Researcher: The target is ribosomal-protein-L7p-serine acetyltransferase from Staphylococcus aureus: MFGMKVNGQITLKILEAHDTEALFNLVNRSRNSLREWLPWVDAAEQPSDTRAFIKRGLLQFADGNGFQCGIWYEGTLVGVIGLHEINHMHRKTSLGYYLDKQFEGHGIMTQAVEAFDKVLLR

The starting nanobody, numbered sequentially along its chain, is: QVQLQESGGGLVQAGGSLRLSCAGSGRTSGLNDMAWFRQAPGKEREFVSSIEIYTGYTVYRDSVKGRFTIARDNAANAVYLQMNSLKPEDTAVYYCAAFSAAYRKGYWGQGTQVTVSS

Modeller: Every structure and outcome here is a computed view of the interface, not a laboratory measurement.

Researcher: Up, down or flat: how do the binder mutations D33E, F99L and A102L together affect binding?

Modeller: Down, in the prediction. The binder's Asp33 (CDR1) and Phe99 (CDR3) pack on target Pro39, with Phe99 also against Trp37, while binder Ala102 meets target Ser94. The new design has no reliable pose, leaving the cause open.

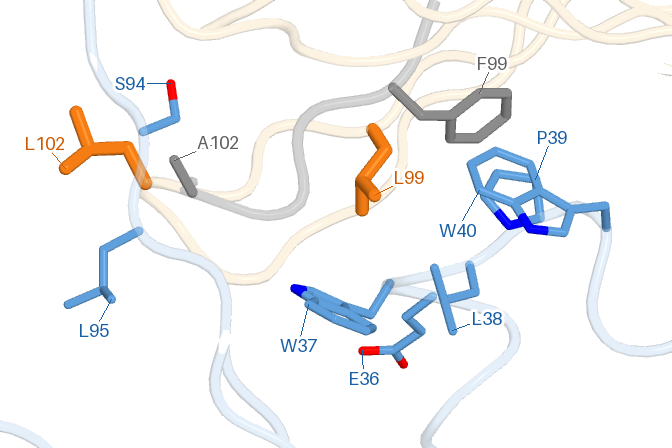
F99L and A102L near target Trp37, Pro39 and Ser94, with old side chains gray, new ones orange and target residues blue. Dashes in these pictures mark polar contacts in a single prediction; the text goes by what most predictions agree on, which may be fewer bonds.

Researcher: Would it bind better or worse after G30D, N32T and E52Q?

Modeller: Worse, the prediction suggests. Binder Asn32 hydrogen-bonds to target His84, and Glu52 in CDR2 forms a salt bridge with target Arg56; binder Gly30 only grazes the surface. Neutral glutamine cannot keep that charge pairing, but the pose is uncertain and any of the mutations could be responsible.

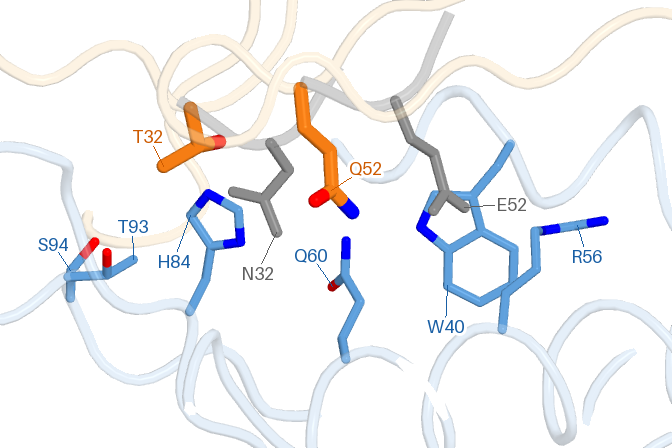
E52Q and N32T with target Arg56 and His84.

Researcher: Does Y57E compromise recognition of the target?

Modeller: Yes, recognition is predicted to suffer. Tyr57 in CDR2 lies against the target's helical Ala52 and Arg56. Glutamate finds no convincing placement, and I infer that a charge complementary to arginine does not replace the ring's packing.

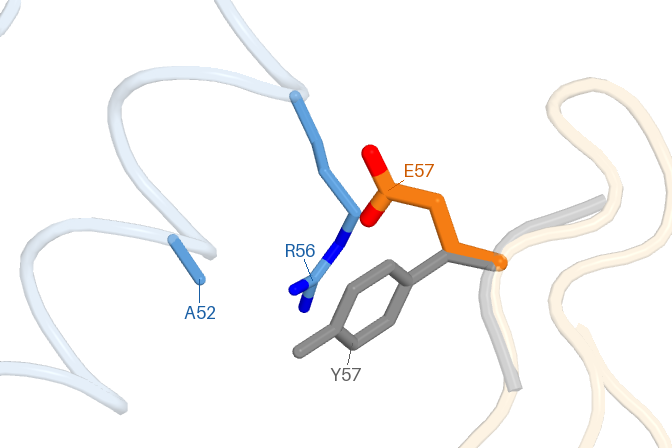
Y57E laid onto the earlier pose, with target Ala52 and Arg56.

Researcher: Would you expect A101V to loosen the binder's hold?

Modeller: No, the modelled hold is about the same. Ala101 in CDR3 rests on target Trp37. Valine adds a little hydrophobic bulk, but its contacts are unresolved, and the starting design remains the current lead.

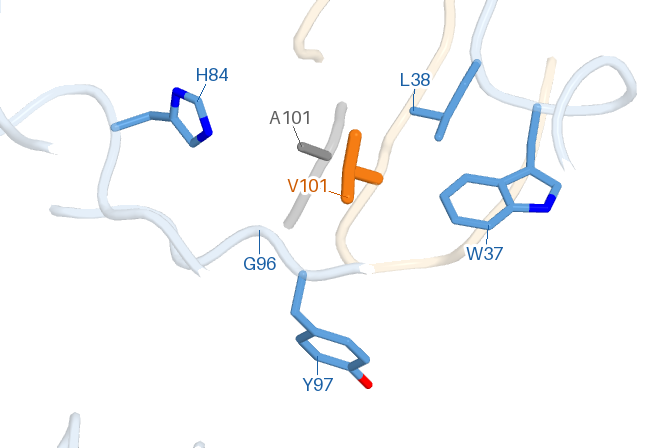
A101V with target Trp37, His84 and Gly96.

Researcher: Are S50F, R104S and G106R together bad news for binding?

Modeller: Yes, computationally. Binder Ser50 packs on target Pro39, and binder Arg104 on target Trp37 and Tyr97; binder Gly106 has no lasting contact. Serine would give up arginine's long reach to those rings, though without a dependable pose I cannot separate the effects.

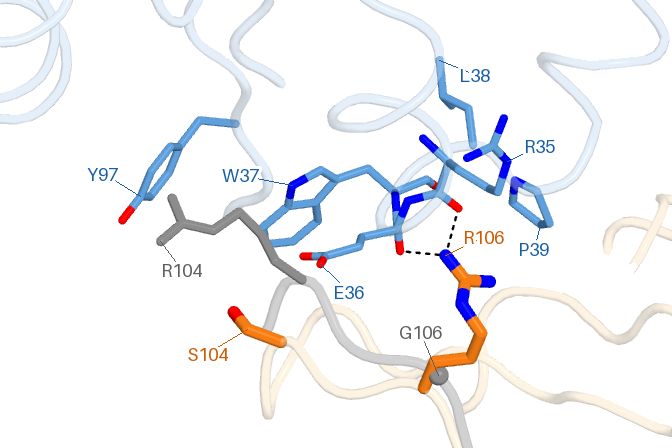
R104S and G106R with target Glu36, Trp37 and Tyr97.

Researcher: With S100G, A102G and R104Y, is binding tightened or loosened?

Modeller: Loosened, by the look of the prediction. In CDR3, Ser100 has no consistent partner, but Ala102 and Arg104 carry the packing I described. The glycines may make the loop too flexible, or tyrosine may fit poorly; the unsettled pose cannot say.

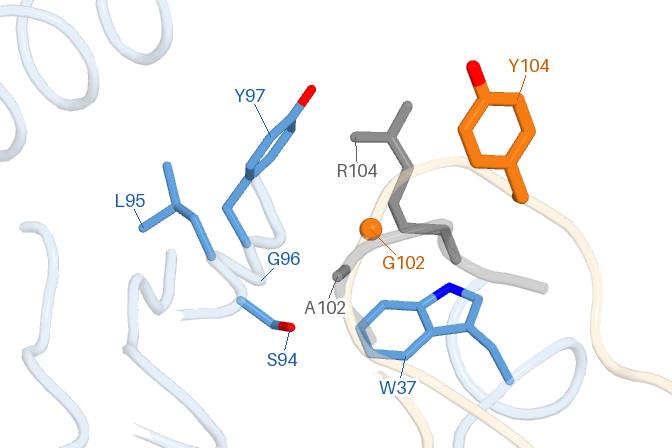
R104Y and A102G laid onto the earlier pose, with target Trp37, Ser94 and Tyr97.

Researcher: Up, down or flat for S29N?

Modeller: Predicted flat, so it is not kept. Ser29 in CDR1 brushes target Glu85, whereas asparagine makes no steady contact. Binder Tyr54 also loses its hydrogen bond to that glutamate, suggesting the bond contributes little.

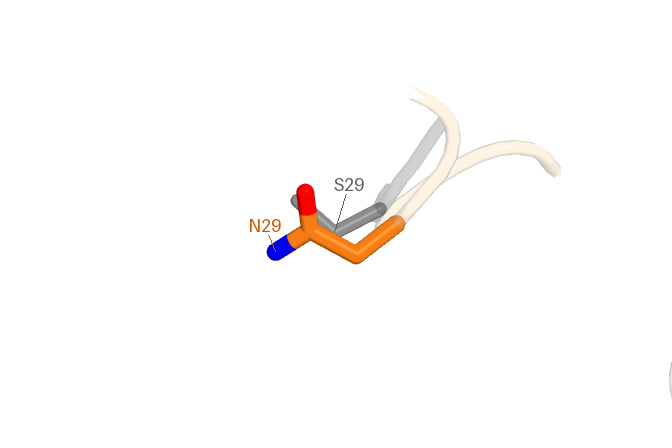
S29N, with the old binder laid onto the new pose and no target residue close enough to draw.

Researcher: Better or worse with F99L alone?

Modeller: Worse, according to the model, with no clear pose. Leucine remains hydrophobic, but presumably cannot reproduce the fit of binder Phe99 against target Trp37 and Pro39 in this arrangement.

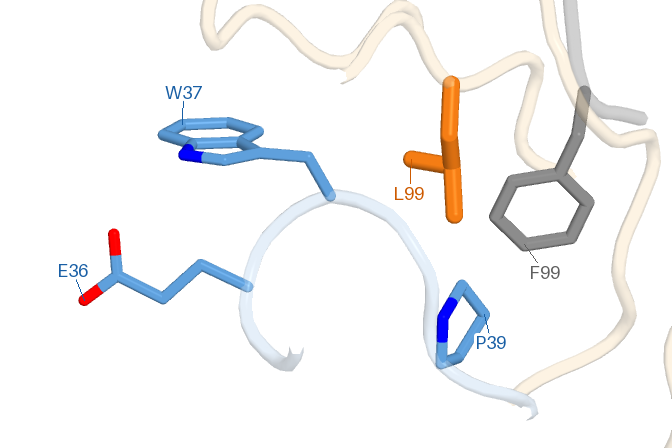
F99L with target Glu36, Trp37 and Pro39.

Researcher: Do G30K, A35R and K105R compromise recognition?

Modeller: Yes, that is the prediction. Binder Gly30 and Lys105 hardly reach the target, while binder Ala35 sits against target Pro39. Arginine could crowd that spot, but this is a guess, given the simultaneous mutations and unreliable pose.

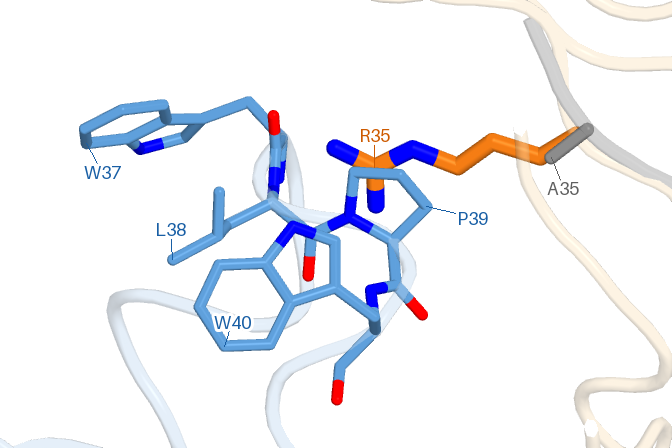
A35R laid onto the earlier pose, with target Trp37, Pro39 and Trp40.

Researcher: Would Y57N loosen the hold?

Modeller: Yes, it is expected to loosen, and the pose is again uncertain. Like glutamate, asparagine lacks tyrosine's broad surface for covering target Ala52 and Arg56. The starting design is still the current lead.

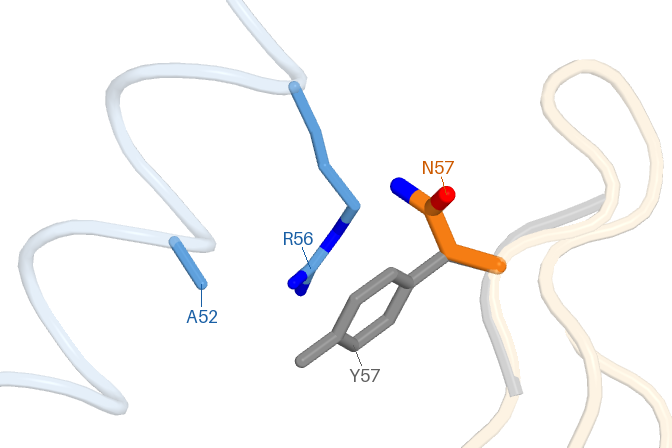
Y57N laid onto the earlier pose, with target Ala52 and Arg56.

Researcher: Is combining E52D, A101F and G106A bad news?

Modeller: No, it is predicted good news, and this becomes the current lead. Binder Asp52 keeps the salt bridge to target Arg56. Where alanine reached only target Trp37, Phe101 also meets Gln68, Val80, His84 and Gly96 on the target's strands. Binder Ala106 grazes target Glu36.

The pose shifts: binder Tyr54 gains packing on target Arg56, Leu59 and Gln60, while binder Asn32 leaves target His84 and binder Ser50 eases off target Pro39. The ring's wider coverage plausibly helps, but no mutation is isolated.

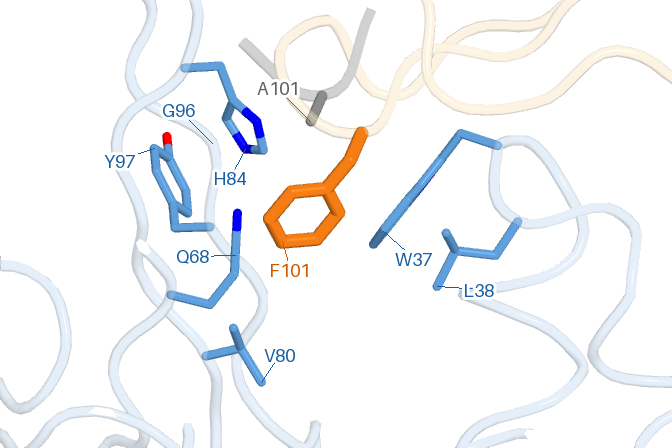
A101F with target Trp37, Gln68, Val80, His84 and Gly96.

Researcher: With Y54L on that design, is binding tightened or loosened?

Modeller: Loosened, as modelled. Besides its new packing, Tyr54 in CDR2 hydrogen-bonds to target Asp63. Leucine has neither ring nor hydroxyl, so either loss could matter; its own placement is unresolved.

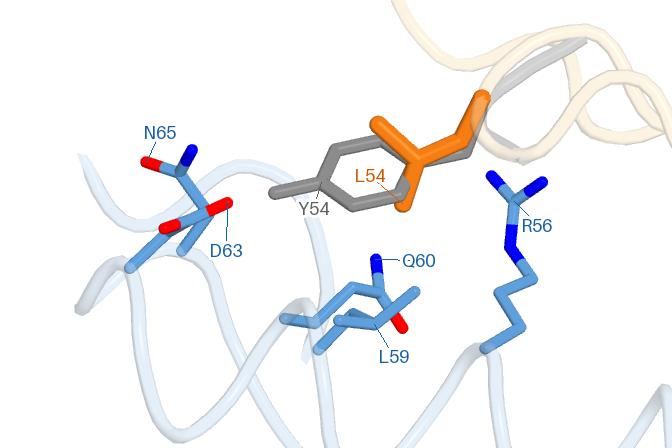
Y54L laid onto the earlier pose, with target Arg56, Leu59, Gln60 and Asp63.

Researcher: Up, down or flat for D33E, S100D and F101I?

Modeller: Sharply down in the prediction, with no trustworthy pose. This lengthens binder Asp33 against target Pro39, puts a charge at binder position 100 beside target Trp37, and removes the Phe101 ring. The damage cannot be assigned among them.

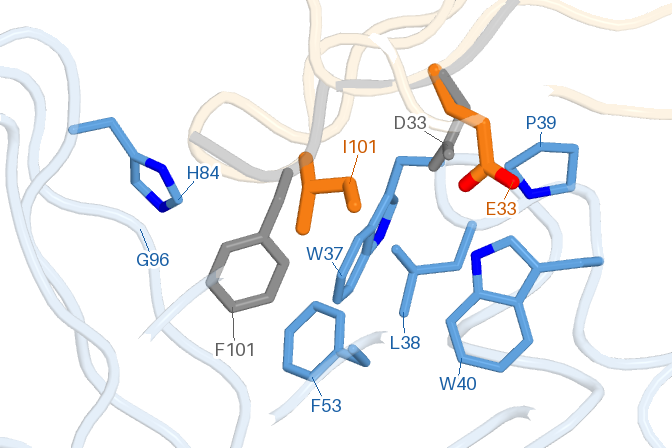
F101I and D33E laid onto the earlier pose, with target Trp37, Pro39 and His84.

Researcher: Better or worse after S50R?

Modeller: Far better, the model predicts, making this the current lead. Ser50 in CDR2 only skims target Pro39 and Trp40, whereas arginine packs on the tryptophan. Binder Asp33, Ala35 and framework Phe37 also gain packing on Trp40, as several contacts with Pro39 fall away. Arginine's long chain and flat, charged tip suit an aromatic face, which may help recentre the interface there.

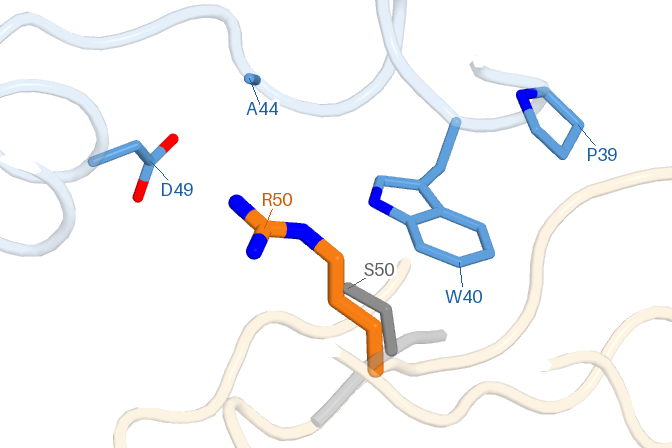
S50R with target Pro39, Trp40 and Asp49.

Researcher: Does F99N compromise recognition?

Modeller: No, predicted recognition improves, and this is now the current lead. Binder Phe99 was packing on target Trp37, Leu38 and Trp40. Asparagine keeps the Trp40 contact and hydrogen-bonds to the backbone of Trp37, against which binder Ala106 now packs. That bond, unavailable to leucine's side chain, may outweigh the lost bulk, although leucine was tried in a different setting.

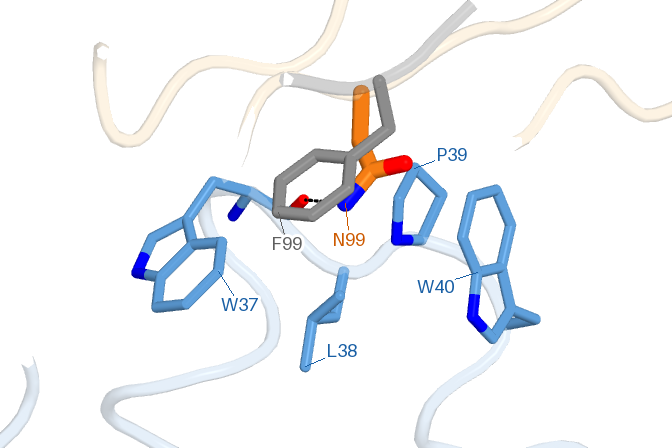
F99N with target Trp37, Leu38 and Trp40.

Researcher: Would you expect Y57F to loosen the hold?

Modeller: Yes, it loosens in the model. Binder Tyr57 now hydrogen-bonds to target Asp49 and packs on it and Ala52; phenylalanine retains only Ala52. Binder Arg50 switches its salt bridge from target Glu45 to Asp49, and binder Leu31 gains a backbone hydrogen bond to target Arg56. Apparently these do not make up for the missing hydroxyl.

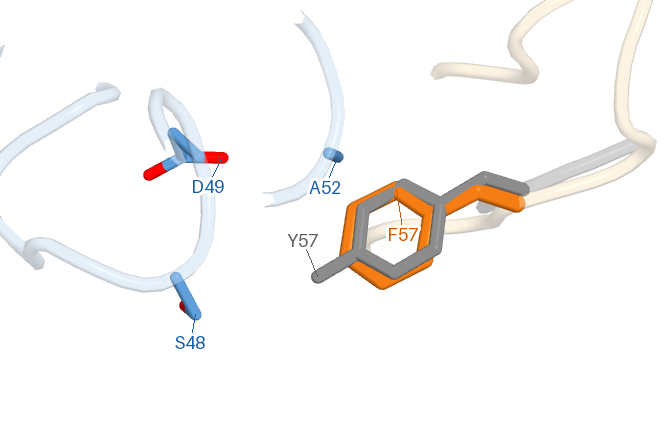
Y57F with target Ser48, Asp49 and Ala52.

Researcher: Are L31F, I53L and F101I bad news?

Modeller: Neither good nor bad, by prediction, so they are not kept. Binder positions 31 and 53 only brush target Arg56, before and after. Ile101 holds on to target Trp37, His84 and Gly96, trading Val80 and Tyr97 for Phe53. A ring therefore seems dispensable here, at least alongside these mutations.

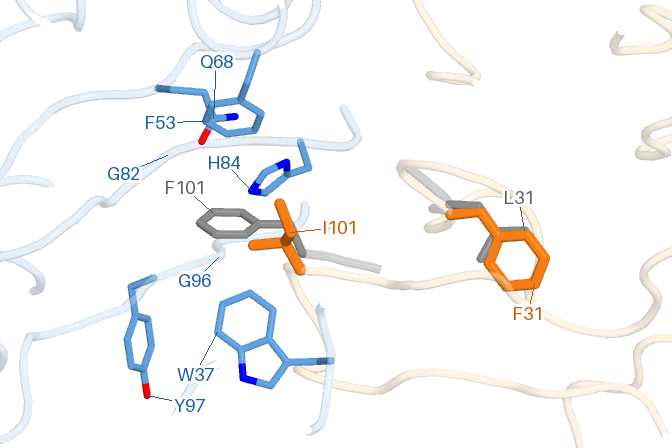
F101I and L31F with target Trp37, Phe53, His84 and Gly96.

Researcher: Which design is best overall?

Modeller: The one carrying S50R, E52D, F99N, A101F and G106A. It is predicted to bind far better than the start, with moderate confidence in its interface: QVQLQESGGGLVQAGGSLRLSCAGSGRTSGLNDMAWFRQAPGKEREFVSRIDIYTGYTVYRDSVKGRFTIARDNAANAVYLQMNSLKPEDTAVYYCAANSFAYRKAYWGQGTQVTVSS

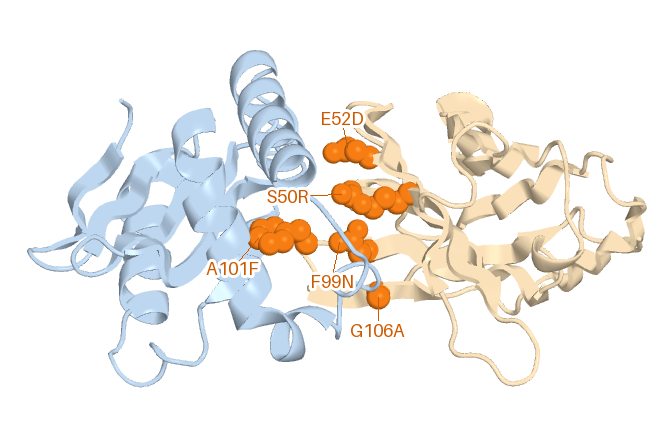
The final complex, target pale blue and binder pale orange, with side chains that differ from the start as orange spheres.

Researcher: What does this target want from a binder?

Modeller: The predictions favor close packing around the target's Trp37 to Trp40 loop. Binder Arg50 lies on Trp40 and pairs with Glu45, while binder Asn99 bonds to the loop's backbone. At binder position 101, they favor a sizeable hydrophobe reaching from target Trp37 to the strands.

Along the target's helix, they favor tyrosines at binder positions 54 and 57, bonding to target Asp63 and Asp49. The best design also keeps an acid at binder position 52 opposite target Arg56, and binder Arg104 against target Trp37.

They argue against replacing either tyrosine or using leucine at binder position 99. Lengthening binder Asp33, enlarging Ala35 and replacing Arg104 also warrant caution, though those mutations appeared only in combinations.